Mutational analysis of a nanobody designed against a bacterial microcompartment protein

The nanobody covers a surface formed mainly by helices and an adjoining loop on a bacterial microcompartment domain-containing protein from Bacillota. Several glutamates lie on this surface, alongside small residues such as alanine and threonine. All structures and outcomes here are computed predictions, and real binding may differ.

Target sequence: MDIEIIKSPSEGVIKMLKSRLFSKDFLENDEFDTVGLVQGKLVEMFVATDIAEKTAAVEVFEVKGICPQHFTMIAVLGDVASVNEALNNIVKEFKERVSIK

Starting nanobody sequence: QVQLVETGGGLVQPGGSLRLSCTASGFTFSDYIMRWVRQAPGKGLEWLSGINDDSRFTTYADSVKGRFTISRDNAKNTLYLQMNSLQPDDTAVYFCAAVEPGGKRKRTRRGRLVYWGQGTQVTVSS

Modelled complex:
């Protein structure tokens, strides 16, 4: 699972995100200055989204991929503190997970 | 009437410790993410630490990680910051803040609710 953070994202980054999101609500919201990107398996992105939304003051959107390898990306949007909290909470959750058998 | 009141600030020598408290009233404390933020003289706000509603998740800025510990007691409506190994550049006004978790869509349109305390002064004098 790959995690990146972009603070004060450039115009090019914003345009790339806008072209790859399923929801137009993001396009009308200017209340973020930081983007967290989390990429991994689809099931992991469901869990990451749930943790981020429940434990941090962020908005989460799926990023449309063209990758044939079943990887999915989510964008975590908010201020620097909120995105850092969300990403750290996601990392902690996946370190503590027990495999379902 | 929402209120957050910080206590426990004061003067301390370098290397010393302080424990800050933030007591909440007028809202359901256990529903909120809580944060500590500080403002040094002539500088902007610096986020220090956050804790989610049930304390499962704590997060720290690199500048305080390993020295500061956030905790909360929902039964007492109180947030804590244990500050160890204090240095002169930790001198600031320290604020607590309450922030509503995300996950609401645009149709709720309330924005992110943020409540702030009035701050408590911490001075680390060499």

Residues are numbered sequentially along each chain, not by an antibody scheme. Each variant is made from, and compared with, the current lead, initially the starting design.

The first variant combines R35Y in CDR1 with P101G in CDR3, and predicted affinity falls sharply. Binder Arg35 had formed a salt bridge with target Glu85 and a hydrogen bond with Ser82, whereas Pro101 only grazed the target. The variant cannot be placed reliably. Lost charge and a more flexible loop are both plausible causes.

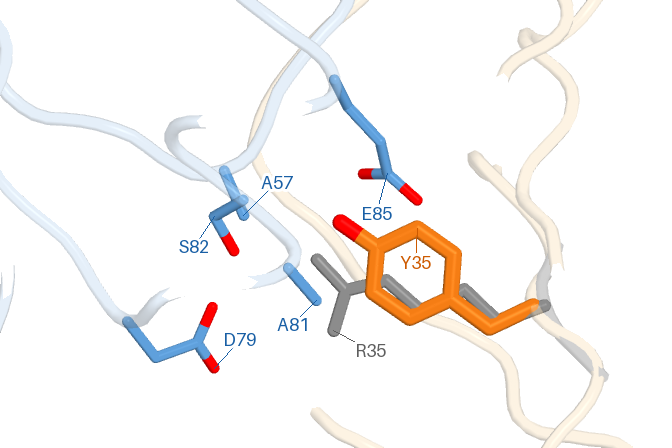
R35Y overlaid on the earlier pose near target Ser82 and Glu85, with the old side chain gray, the new one orange and target residues blue. In every panel, a dashed line is a polar contact in that particular model; only those that persist from model to model count as bonds in the text.

With P101Q alone, predicted binding is weaker. The proline lay lightly against target Glu53, Lys54, Ala56 and Ala57, and the glutamine's position is uncertain. Such marginal contacts explain little, so proline may matter by restricting the shape of CDR3.

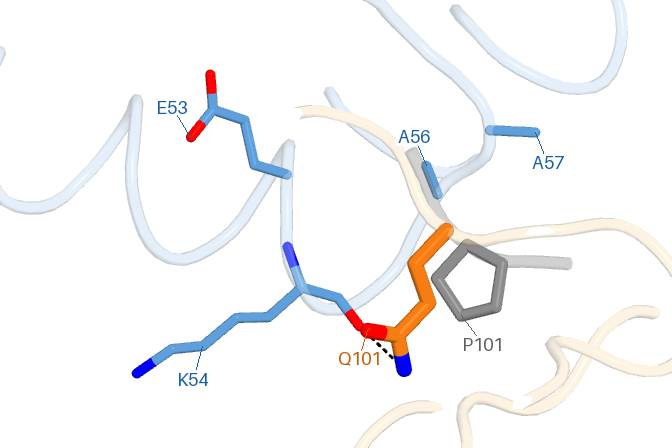
P101Q beside target Glu53, Lys54, Ala56 and Ala57.

I33L in CDR1 with R112L in CDR3 leaves predicted binding essentially unchanged. Like the residues they replace, binder Leu33 rests on target Thr55 and Ala56, and binder Leu112 on target Ala57. Aliphatic contact appears sufficient here, but the variant is not retained.

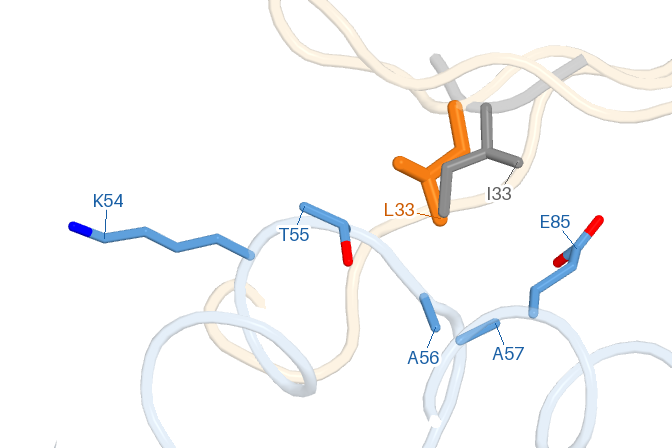
I33L near target Thr55 and Ala56.

The CDR2 mutations R56K and T59Y lower predicted affinity. Binder Arg56 had paired with target Glu93 and made a backbone hydrogen bond to Lys92, while binder Thr59 lay against target Glu85 and Asn88. No dependable binding mode emerges. Lysine's shorter reach or tyrosine's bulk could be responsible.

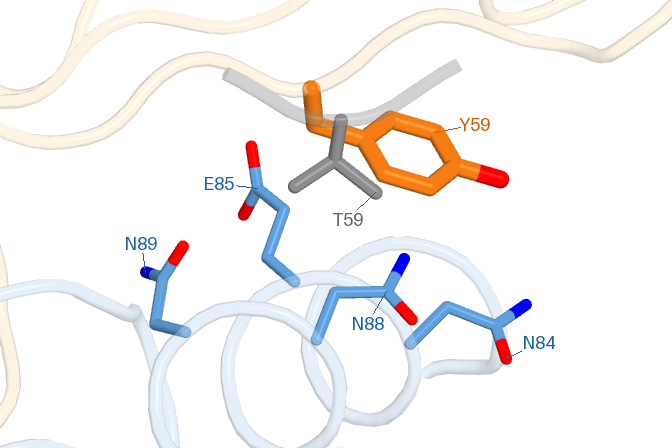
T59Y near target Glu85 and Asn88.

When R35Y is made by itself, predicted binding is much weaker, and the model no longer settles on a complex. This mutation is therefore damaging without P101G. The likely reason is that tyrosine cannot reproduce arginine's charge pairing with target Glu85 together with its hydrogen bond to Ser82.

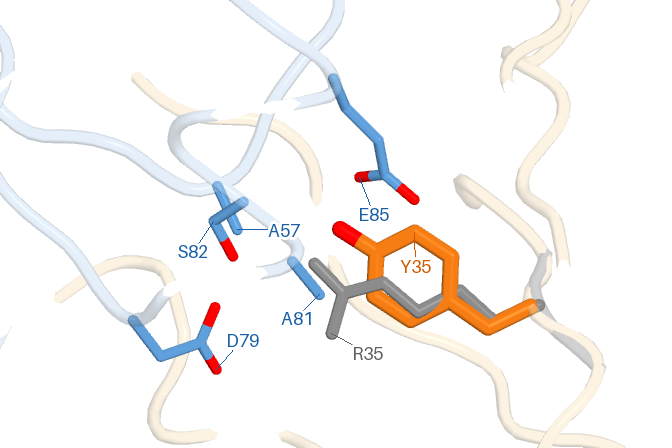
R35Y superimposed on the earlier pose, with target Ala81, Ser82 and Glu85.

Pairing I33M with G102F in CDR3 greatly reduces predicted binding. Binder Ile33 had covered target Thr55 and Ala56, and binder Gly102 had shared a backbone hydrogen bond with that alanine. The new contacts are unresolved. Such a close approach of two backbones may leave no room for a phenyl ring, although methionine could also contribute.

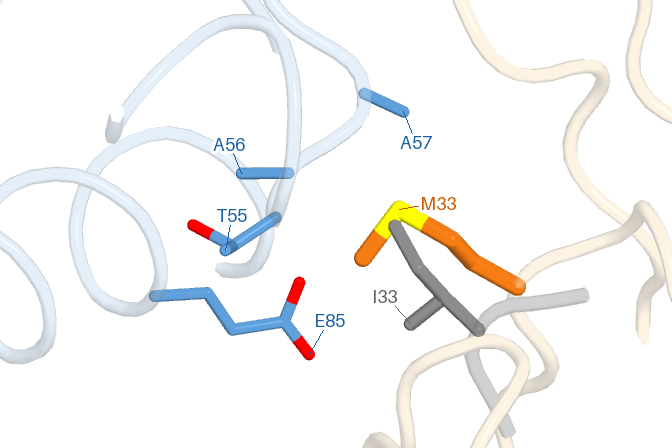
I33M beside target Thr55, Ala56 and Ala57.

With K104L in CDR3, predicted affinity rises, and this variant becomes the current lead. Neither lysine nor leucine keeps a steady contact with the target, so direct interactions do not explain the gain. An effect on loop conformation is possible.

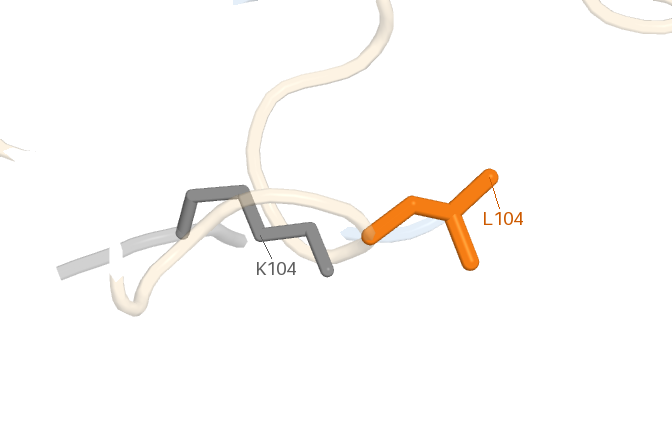
K104L with the old binder laid onto the new pose and no target residue close enough to draw.

Adding Y32F in CDR1 and G103N in CDR3 improves predicted binding, and both are carried forward. Binder Asn103 keeps glycine's backbone hydrogen bond to target Glu53 and adds packing against Glu53 and Lys54. Binder position 32 has no consistent contact before or after. Elsewhere, binder Arg105 gains a salt bridge to target Glu59, while binder Arg112 loses a hydrogen bond to the backbone of target Val58. The new CDR3 contacts could explain the gain, but neither mutation is tested alone.

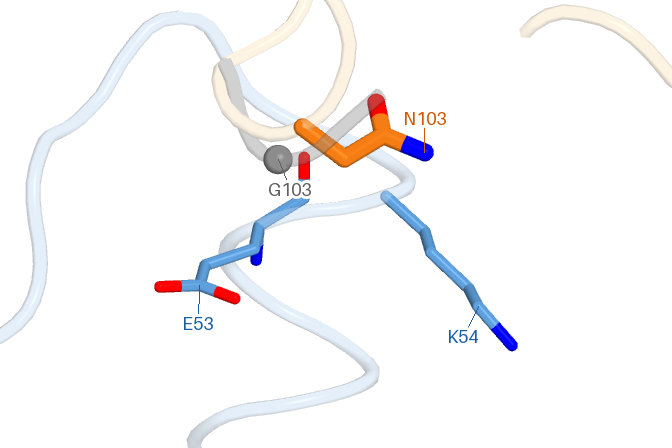
G103N next to target Glu53 and Lys54.

I33L returns alongside G50F in CDR2, and predicted affinity is higher, making this the current lead. Binder Leu33 preserves the contact with target Thr55 and Ala56. Binder Phe50 lies against target Glu85, which glycine scarcely reached. Meanwhile, framework Trp47 stops packing against target Ala81 and Glu85, and binder Arg56 loses a salt bridge to target Glu96. The ring may fill an empty space, though a contribution from leucine cannot be excluded.

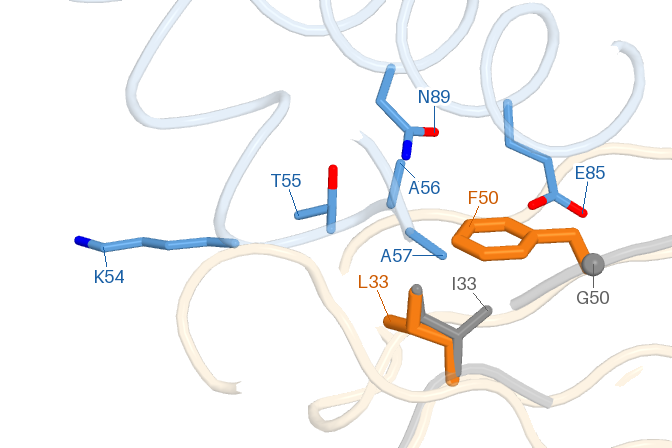
I33L and G50F with target Thr55, Ala56 and Glu85.

For R35M with R112W, predicted affinity is far lower. Binder Arg35 had engaged target Ser82 and Glu85, and binder Arg112 had rested on target Ala57 and hydrogen-bonded to its backbone. The variant has no reliable placement. As with R35Y, removing the charge opposite Glu85 is a likely cause, possibly compounded by the bulky tryptophan.

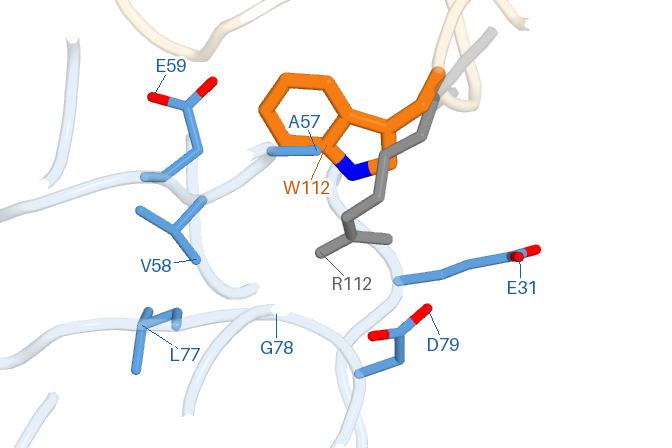
R112W near target Ala57, Val58 and Glu59.

Combining R35M with G102F also makes predicted binding much weaker, with no well-defined complex. The mutations remove the salt-bridging partner of target Glu85 and enlarge the glycine whose backbone bonds to those of target Glu53 and Ala56 in the current lead. Either change might suffice.

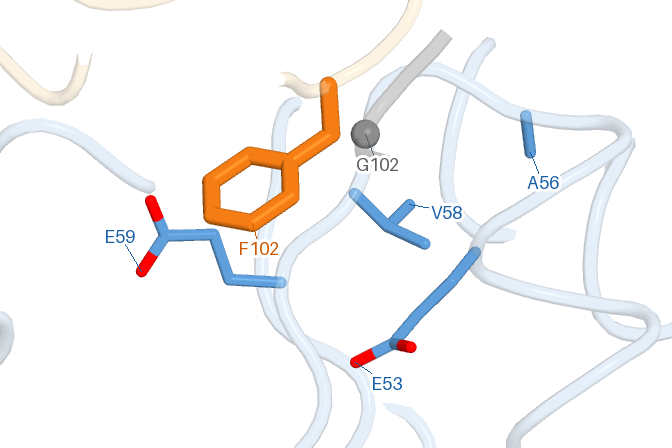
G102F overlaid on the earlier pose beside target Glu53 and Ala56.

After F57Y in CDR2 and N103Y, predicted binding is about the same, and the current lead stays. Binder Tyr57 still lies against target Thr55, Asn89 and Lys92, but exchanges packing with Ile51 and Glu93 for a hydrogen bond to Glu93. Binder Tyr103 reproduces asparagine's contacts with target Glu53 and Lys54, consistent with a backbone bond that several side chains can support.

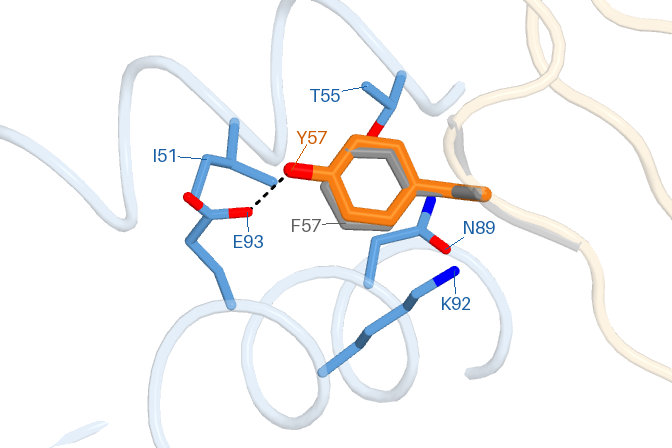
F57Y among target Ile51, Thr55, Asn89, Lys92 and Glu93.

N52H in CDR2 together with N103E causes predicted affinity to fall steeply. Binder Asn52 had touched target Thr55, and binder Asn103 target Glu53 and Lys54. Their replacements cannot be located with confidence. Histidine may crowd the threonine, or the new glutamate may be repelled by Glu53.

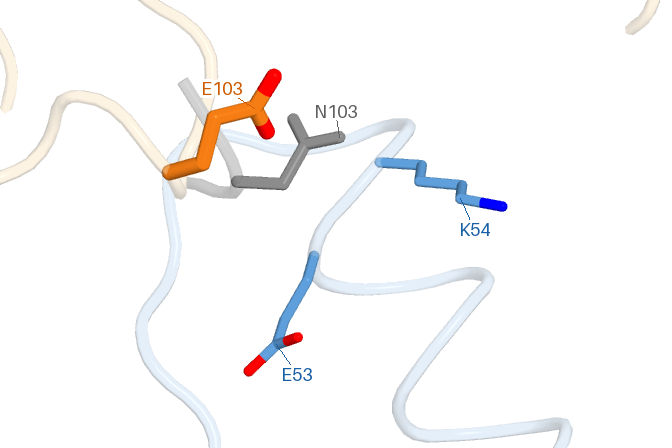
N103E laid onto the earlier pose, with target Glu53 and Lys54.

In the variant carrying R56L and R105Y, predicted binding is greatly reduced. Binder Arg56 had formed a salt bridge with target Glu93, whereas leucine makes no lasting contact. Binder Tyr105 still touches target Glu59 but lacks arginine's salt bridges to Glu31 and Glu59. This suggests that charge pairing matters, without showing which arginine matters more.

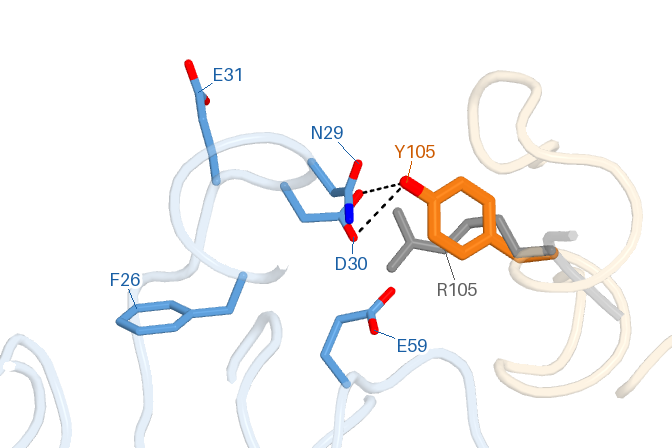
R105Y near target Glu31 and Glu59.

F57T with P101I gives much lower predicted affinity and an uncertain binding geometry. Binder Phe57 had spanned target Ile51, Thr55, Asn89, Lys92 and Glu93, a patch that threonine is probably too small to cover. Replacing the lightly touching proline was already unfavorable in P101Q, so both mutations may contribute.

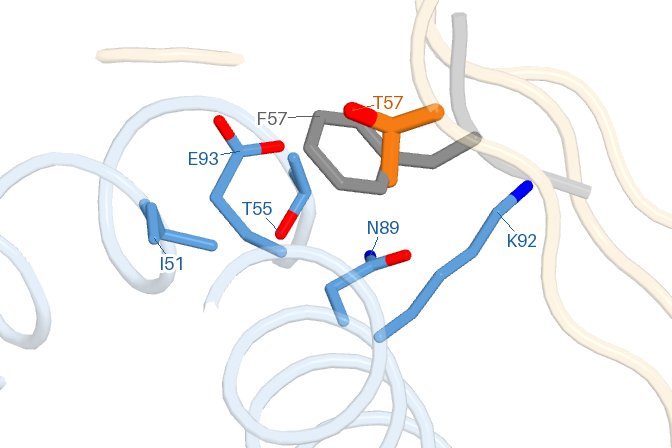
F57T facing target Ile51, Thr55, Asn89, Lys92 and Glu93.

With N52S and G102V, predicted binding is far weaker, and no trustworthy arrangement is found. Serine may be too short to keep asparagine's contact with target Thr55. Branched valine, like phenylalanine earlier, may obstruct the backbone approach to target Glu53 and Ala56.

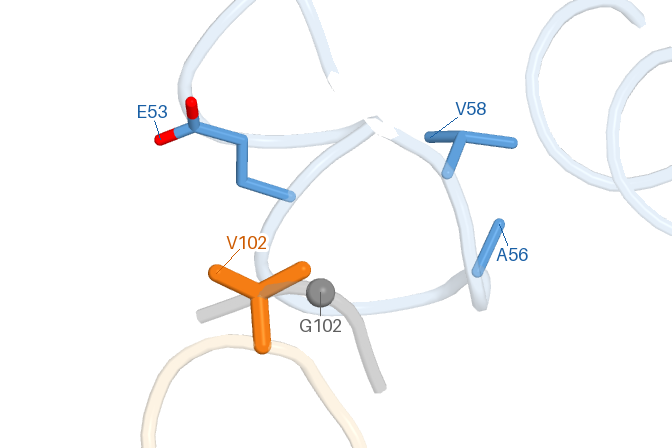
G102V beside target Glu53, Ala56 and Val58.

The single mutation L33F sharply lowers predicted affinity. Leucine, like isoleucine, had fitted against target Thr55 and Ala56, but the phenylalanine variant cannot be positioned reliably. A rigid aromatic ring is probably too large for this space.

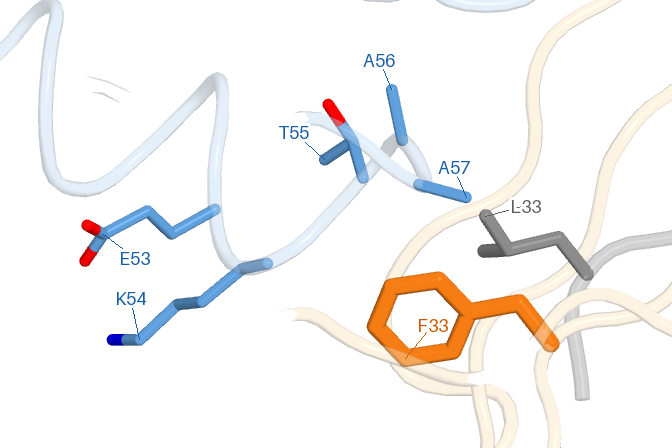
L33F near target Lys54, Thr55 and Ala56.

The best design overall carries Y32F, I33L, G50F, G103N and K104L. Its predicted binding is much stronger than that of the starting nanobody, although confidence in the modelled interface is only moderate.

Final nanobody sequence: QVQLVETGGGLVQPGGSLRLSCTASGFTFSDFLMRWVRQAPGKGLEWLSFINDDSRFTTYADSVKGRFTISRDNAKNTLYLQMNSLQPDDTAVYFCAAVEPGNLRKRTRRGRLVYWGQGTQVTVSS

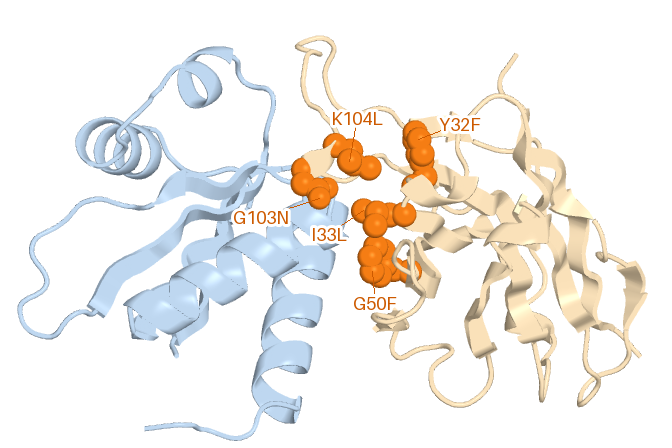
The final complex, with the target pale blue, the binder pale orange and side chains that differ from the start as orange spheres.

The predictions favor a binder that meets this target's glutamates with positive charge. The clearest case is binder Arg35 opposite target Glu85 and Ser82, supported by Arg56 opposite target Glu93 and Arg105 opposite target Glu31 and Glu59. For packing, they favor leucine or isoleucine at binder position 33, phenylalanine or tyrosine at 57, and probably phenylalanine at 50, with Trp47, Asn52 and Thr59 retained. In CDR3, they favor Pro101 and Gly102 for a close backbone approach to target Glu53 and Ala56, followed by a neutral residue such as asparagine at 103 and leucine at 104.

The predictions argue most directly against tyrosine at binder position 35, phenylalanine at 33 and glutamine at 101. On evidence from paired mutations only, they also disfavor enlarging Gly102, shrinking Phe57, placing an acid at 103, and removing the charges at 56 and 105.